# Fitting a nanobody to a strand and helix of DUF6894

This site on the DUF6894 domain-containing protein from Methylobacterium poses a mixed chemical problem. Hydrophobic side chains lie between a strand and a helix, with acidic residues close by. A binder has to cover greasy surface while leaving the neighboring carboxylates either hydrated or paired with polar groups. All structures and outcomes here are computed, not measured.

Target sequence: MPQRYYFRLVSAEGSVEDPTGVMAANLSQAQVNALAAIAELRAAGELTERSGSWTLEIRDHQGTLLRCLRLD

Starting nanobody: EVQLVESGGGLVQPGGSLRLSCAASGFTLSDYYASWVRQAPGKGLEWIGRIDYDGSTNYNPSLKSLVTISRDNSKNTLYLQMNSLRAEDTATYYCATVRLDRGRPNLDIYWGQGTTVTVSS

Co-folded model of the target and the binder:
Amino acid sequence: MPQRYYFRLVSAEGSVEDPTGVMAANLSQAQVNALAAIAELRAAGELTERSGSWTLEIRDHQGTLLRCLRLD
Amino acid sequence: EVQLVESGGGLVQPGGSLRLSCAASGFTLSDYYASWVRQAPGKGLEWIGRIDYDGSTNYNPSLKSLVTISRDNSKNTLYLQMNSLRAEDTATYYCATVRLDRGRPNLDIYWGQGTTVTVSS
């Protein structure tokens, strides 16, 4: 059953959140959707921190951490 | 309430053309990077292309001659024109948007539900 997944990007400088979330069929699809959006931002020249790395957090509507990924 | 709604999918013959629409509501589409992606049955996502804030476009090099992305700001709608369609273009087509709002540190990601295109004789 589809549900809403919420994303947070965390770096040494702070964090940004997706307060609306994304409907996805499952966690794997939510991760793919988030990674595609992040790739879009990087290709546009955003998120281009020189020394820092970003971590992607994926949570459900109750705030439960479902997945945490370090991004290069 | 934020929504992206794709439409225009259907059955089309090989060699044909089709224009897909993605109507956005609840936000101003031109404030976001907006993209088309597709997923063929049993396959991963394939990026088609993007339109930026100023209307600049970038495309998947393997699809560039077959597709055109445009945006009508007065209708808050994104379009994908596809030409010379082949069976391998059968897929569910999604529109997706993203913005990093530094003024209010939000990551705004929106995806549509998809519209299905079937290319068959």

Numbering runs sequentially along each chain and follows no antibody scheme. Each mutant is made from the running best, initially the starting nanobody, and compared with it. Replacements are always in the binder.

## Facing the acidic helix

The first mutant combines S35P and R50N. Binder S35, in CDR1, hydrogen-bonds to target E40, and binder R50, in CDR2, forms a salt bridge with the same glutamate. Against the running best, predicted binding is far worse. No reliable pose emerges. Losing both a hydroxyl and a positive charge probably leaves E40 poorly paired, and proline may also disturb the nanobody's fold.

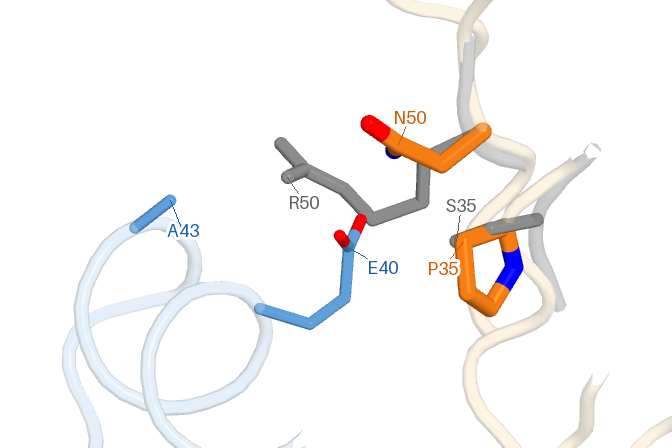
S35P and R50N are overlaid on the earlier pose near target E40 and A43, with old side chains gray, new ones orange and target residues blue. Each close-up shows one of several predicted models, with close polar atoms joined by dashes; the description keeps to bonds found in a majority of the models.

Next come Y53N and L100K. Y53 in CDR2 grazes target E46, while L100 in CDR3 rests against target V16. Relative to the running best, this mutant is predicted to bind worse. Its placement is uncertain. Lysine may suit a hydrophobic neighbor poorly, though Y53N could contribute.

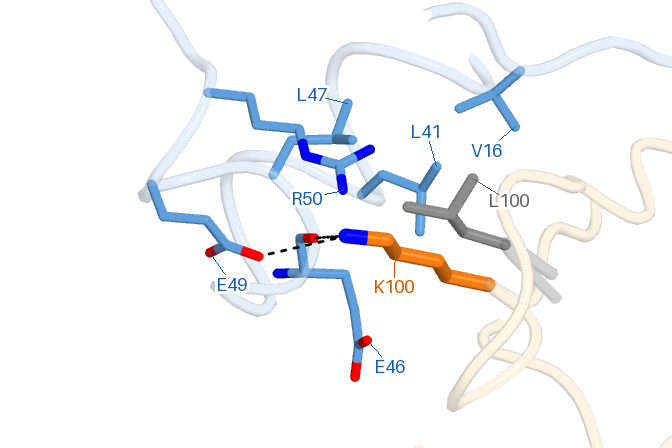
L100K is shown near target V16, L41, E46 and L47.

## CDR3 along the strand

P105R replaces a proline whose backbone hydrogen-bonds to that of target E17. It leaves the nanobody a far stronger predicted binder and is carried forward. R105 keeps the backbone bond. Binder R102 now reaches target W54 and the E46 backbone, and the binder's I109 backbone bonds to target D18, although N106 loses its packing with target P19. Removing proline's constraint may let the whole loop settle more favorably.

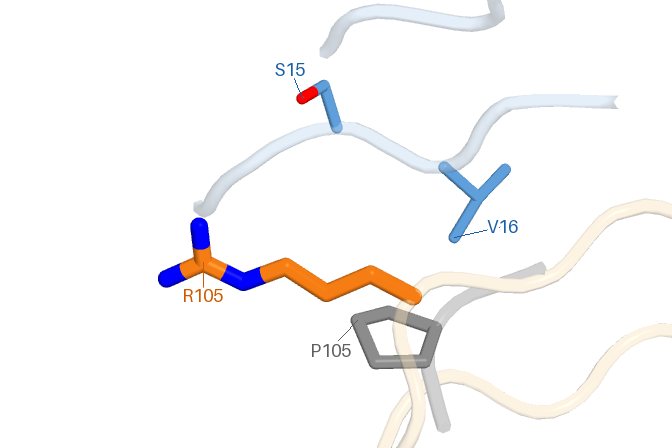
P105R is shown beside target S15 and V16.

N106M and L107N alter the adjoining positions. N106 only brushes the target, whereas L107 lies against target L9, V16 and E17 and makes backbone hydrogen bonds with E17 and D18. The complex is predicted to hold far less tightly than the running best. It cannot be modelled with confidence. A polar amide in leucine's hydrophobic seat is the likelier cause, but the pair does not isolate it.

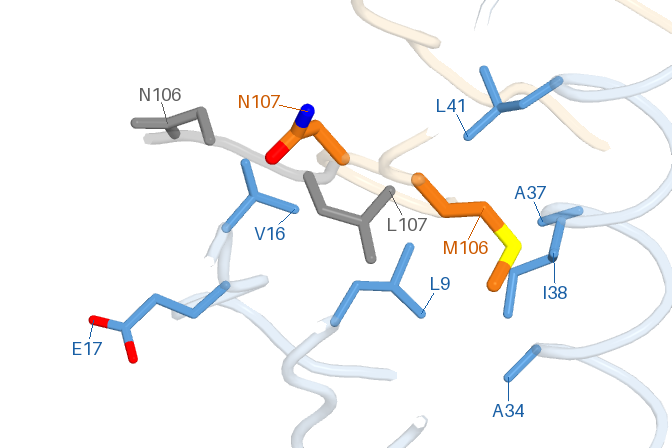
N106M and L107N are overlaid on the earlier pose near target L9, V16, E17 and L41.

N106D alone puts an acid where asparagine lightly touches target V16, E17 and P19. In this mutant, computed binding is about as strong as in the running best, which is retained. D106 still skims V16 and E17, and binder L107 gains contact with target D18. The side chain is probably exposed enough for water to accommodate its charge.

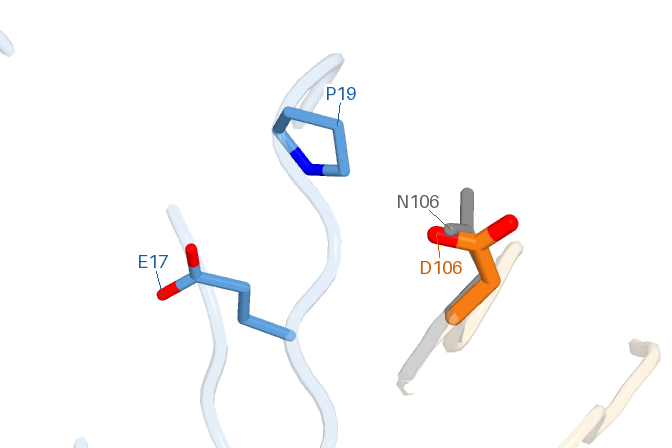
N106D is shown beside target E17 and P19.

R105P restores the proline, together with I109F. R105 pairs with the target's E17 backbone, while I109 touches target F7 and A37 and bonds through its backbone to D18. The prediction comes out worse than the running best. P105 keeps its bond, and F109 additionally reaches target V22, N33 and A34. However, binder R102 loses target E46 and W54, and L107 loses target L9, suggesting that the loop fits less well overall.

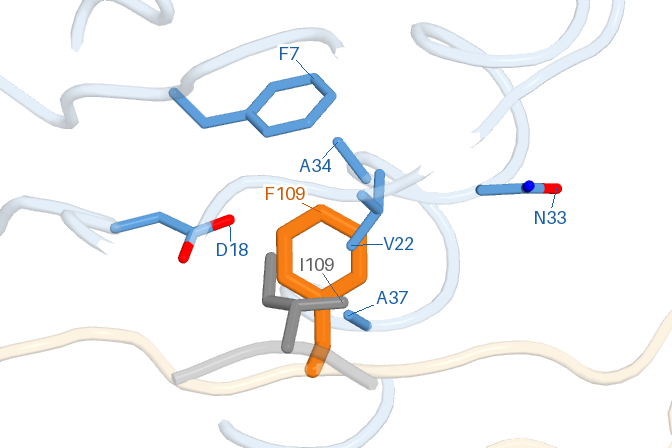
I109F is shown among target F7, V22, N33, A34 and A37.

## Between strand and helix

L100H replaces a leucine that now touches target V16, L41 and E46. Relative to the running best, it is expected to bind worse. Histidine hydrogen-bonds to E46 and meets L41 and L47, but leaves V16, and binder R102 again loses target E46 and W54. The new polar bond apparently does not repay the lost contacts.

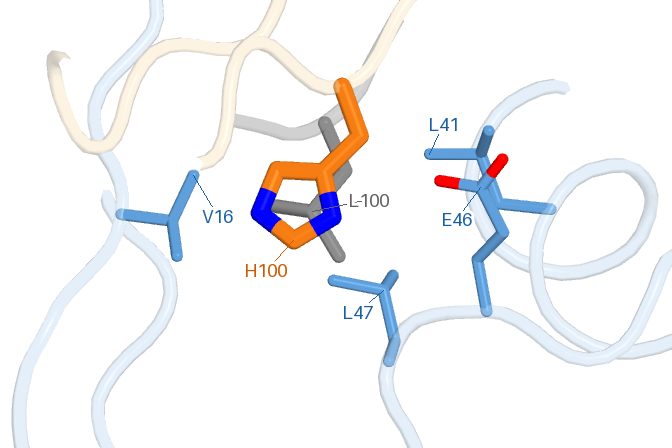
L100H is shown with target V16, L41, E46 and L47.

Y33A and S35D both change CDR1. Y33 covers target L41, A44 and E46 and hydrogen-bonds to E46, while S35 bonds to target E40. The pair leaves a much weaker predicted binder, with no dependable pose. Alanine removes the ring and its hydroxyl, and aspartate probably repels E40, so either could be responsible.

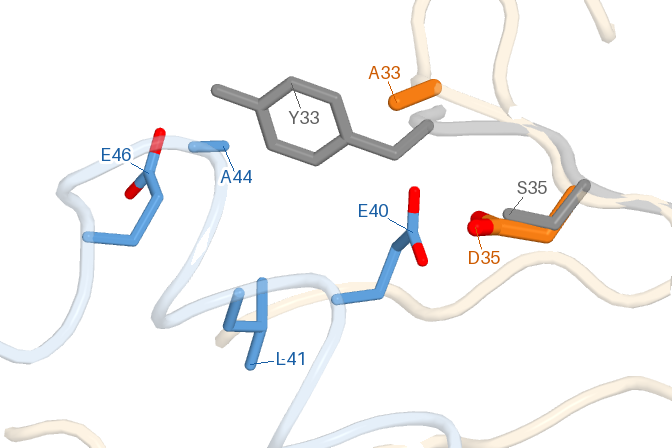
Y33A and S35D are overlaid on the earlier pose near target E40, L41, A44 and E46.

Y53F accompanies V98I. Y53 lies at the fringe of target E46, and V98 in CDR3 sits against target A37, E40 and L41. This complex is expected to hold far less tightly than the running best. F53 makes no consistent contact, and I98 loses E40. Hydrogen bonds from binder I109 to target D18 and from framework W111 to target N33 also disappear. Extra bulk at 98 may push the binder off the helix, though Y53F is not ruled out.

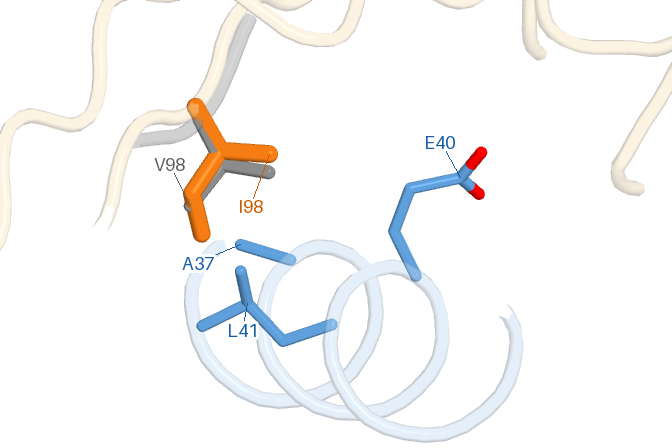
V98I is shown against target A37, E40 and L41.

L100K and L107H replace two leucines that share target V16, with L100 also touching target L41 and E46, and L107 target L9 and E17. In this mutant, predicted binding is far weaker than in the running best. No trustworthy arrangement is found. Burying charged or polar groups here probably costs too much hydration.

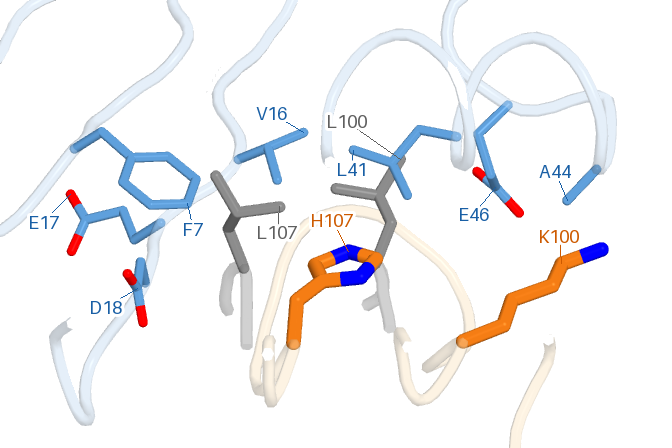
L100K and L107H are shown near target V16, E17, D18, L41 and E46.

I109F now appears alone, replacing the isoleucine against target F7 and A37. Its computed binding is worse than that of the running best. The ring again reaches target V22, N33 and A34, but binder S35, R102 and L107 lose target E40, W54 and L9, respectively. A large side chain seems to gain local contacts by unseating others.

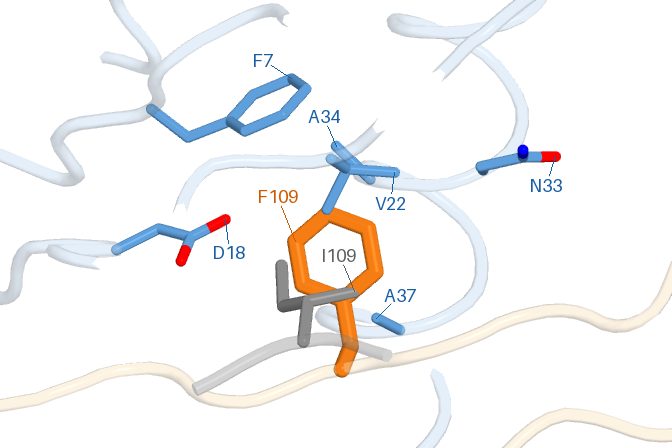
I109F is shown with target F7, D18, V22, N33, A34 and A37.

## CDR3 and the margins of the site

R102N is paired with Y110H. R102 bonds to the target's E46 backbone, forms a salt bridge with E49 and leans on W54, while Y110 touches target T20. Relative to the running best, the pair is predicted to bind worse. Neither new residue keeps a regular contact, and binder L100 and L107 both leave target V16. A new salt bridge from binder R104 to target E46 apparently cannot compensate.

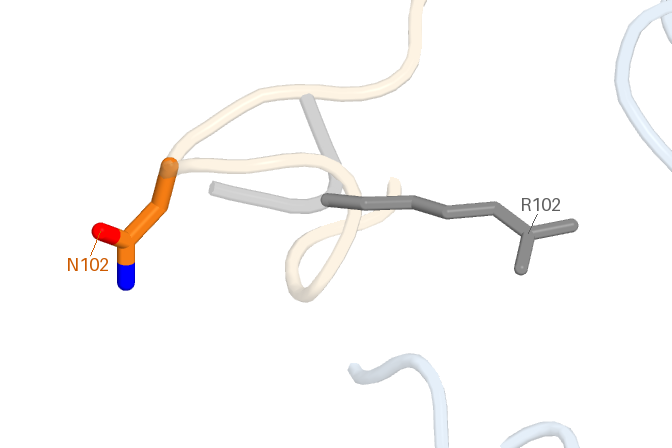
R102N is shown with the old binder overlaid on the new pose and no target residue near enough to draw.

L107I and D108L come next. L107 contacts target L9, V16 and E17, while D108 sits near the like charge of target D18. The replacements leave a stronger predicted binder, and both are carried forward. I107 touches target V16, E17, D18 and L41 and keeps the E17 backbone bond, while L108 meets target P19. Backbone bonds to D18 are lost, as are binder contacts with target L9, T20 and W54. Relief of repulsion and new hydrophobic packing plausibly outweigh those losses, but neither replacement can take sole credit.

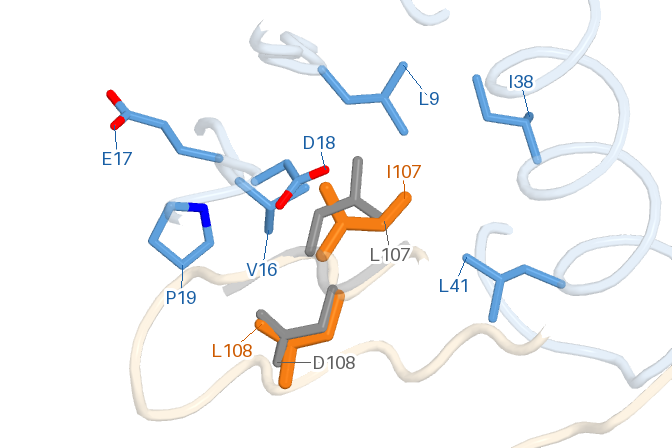
L107I and D108L are shown with target V16, E17, D18, P19 and L41.

I107V and I109V each remove one carbon. I107 spans the target's strand and L41, and I109 touches target F7, V22 and A37. The complex is predicted to hold less tightly than the running best. V109 keeps the same partners, but V107 no longer reaches L41. The smaller side chains probably fill the space less completely.

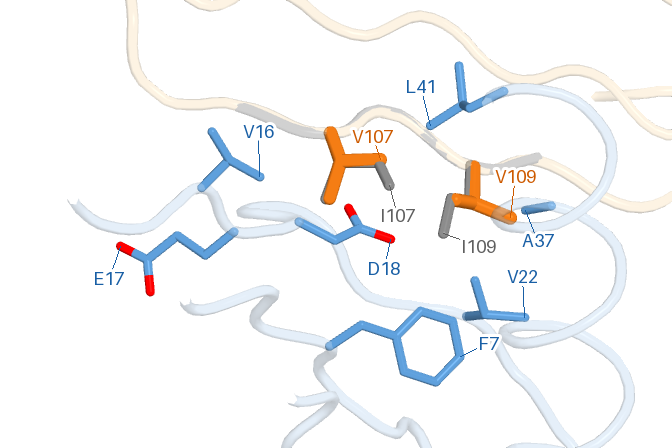
I107V and I109V are shown among target F7, V16, V22, A37 and L41.

I107K alone replaces the isoleucine against target V16, E17, D18 and L41. In this mutant, modelled binding is far weaker than in the running best, and the pose is unresolved. Despite the nearby acids, this side chain probably points into hydrophobic surroundings where a charge is costly.

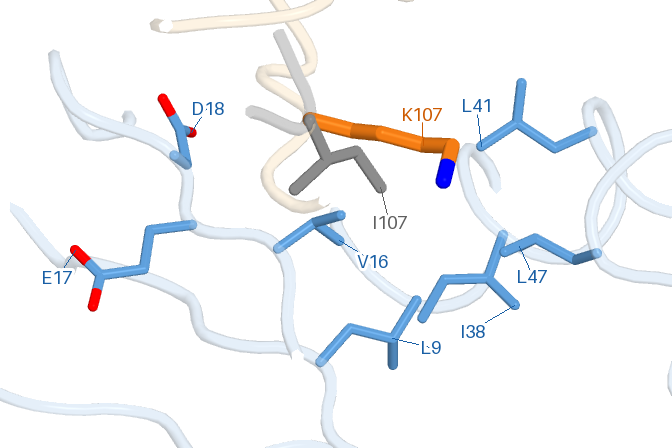
I107K is overlaid on the earlier pose near target L9, V16, I38 and L41.

L100N comes with R105V. L100 now contacts target V16, L41 and L47, while R105 touches target G14 and bonds to the S15 and E17 backbones. The prediction is far worse than for the running best, with no convincing placement. Asparagine likely weakens the hydrophobic contact, and valine may change how the loop meets the strand.

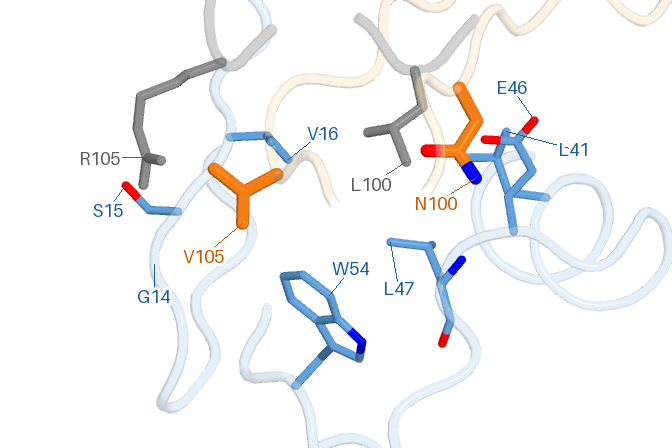
L100N and R105V are overlaid on the earlier pose near target G14, S15, V16, L41 and L47.

D52N and N106K change a CDR2 aspartate without a consistent partner and an asparagine resting on target P19. Relative to the running best, this mutant is predicted to bind better, and both replacements are kept. N52 remains unengaged, K106 still touches P19, and binder Y110 regains target T20. The contacts explain little. A more positive binder may suit this acidic surface, although the neutral N106D result argues against a simple charge rule at 106.

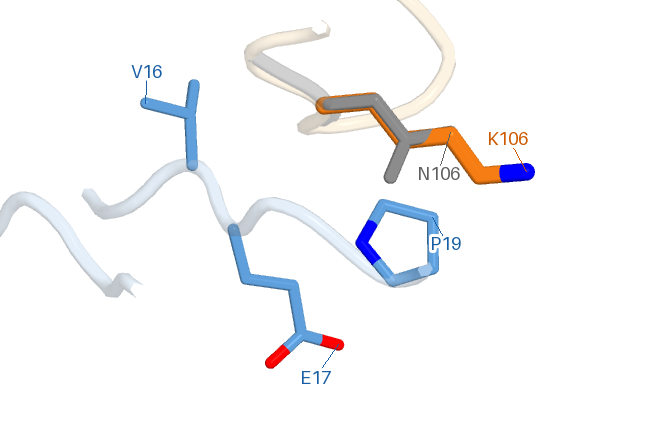
N106K is shown beside target V16, E17 and P19.

I107V returns with Y110P. I107 touches target V16, E17, D18 and L41, and Y110 covers target T20. Together they leave a far weaker predicted binder. V107 loses D18 and L41, P110 finds no lasting partner, and binder L100 and I109 lose target L47 and V22, respectively. Proline may distort the base of CDR3, compounding valine's shorter reach.

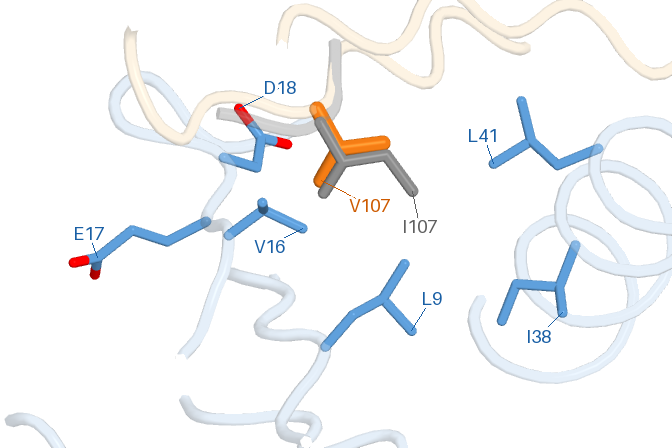
I107V is shown with target V16, E17, D18 and L41.

V98L and K106T replace the valine against target A37, E40 and L41 and the lysine on target P19. The complex is expected to hold far less tightly than the running best. Both new residues keep those partners, but binder W111 loses its bond to target N33 and its contact with A36, and L100 loses target L47. As with V98I, bulk may pry the binder from the helix, though neither enlargement is tested alone.

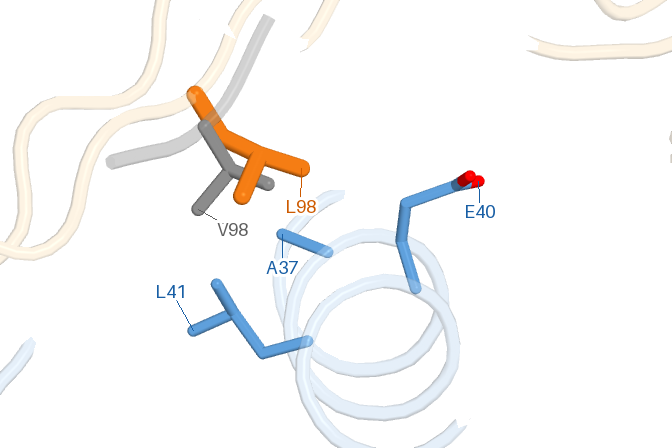
V98L is shown against target A37, E40 and L41.

## The whole interface

The best design overall carries D52N, P105R, N106K, L107I and D108L. It has a confidently modelled interface and is predicted to bind far better than the start.

Final nanobody: EVQLVESGGGLVQPGGSLRLSCAASGFTLSDYYASWVRQAPGKGLEWIGRINYDGSTNYNPSLKSLVTISRDNSKNTLYLQMNSLRAEDTATYYCATVRLDRGRRKILIYWGQGTTVTVSS

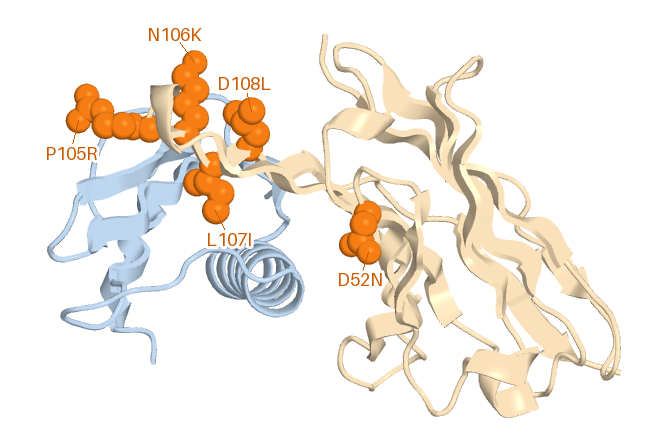
The final complex is shown with the target pale blue, the binder pale orange and side chains that differ from the start as orange spheres.

The predictions favor a binder with a closely fitted aliphatic center: a small valine at 98 against the helix, leucine at 100 and isoleucine at 107 bridging target V16 and L41, and isoleucine at 109 against target F7, V22 and A37. Polar partners surround it, with binder S35, W47 and R50 serving target E40, and Y33 serving target E46.

Along the strand, they favor backbone pairing with target E17, arginine over proline at binder position 105, and tyrosine at 110. An uncharged residue at 108 and a more positive overall charge also appear helpful, though that evidence comes from paired replacements, and position 106 tolerates either charge. The predictions argue against polar or charged groups at 100 and 107, extra bulk at 98 or 109, trimming both isoleucines, and stripping target E40 of its partners.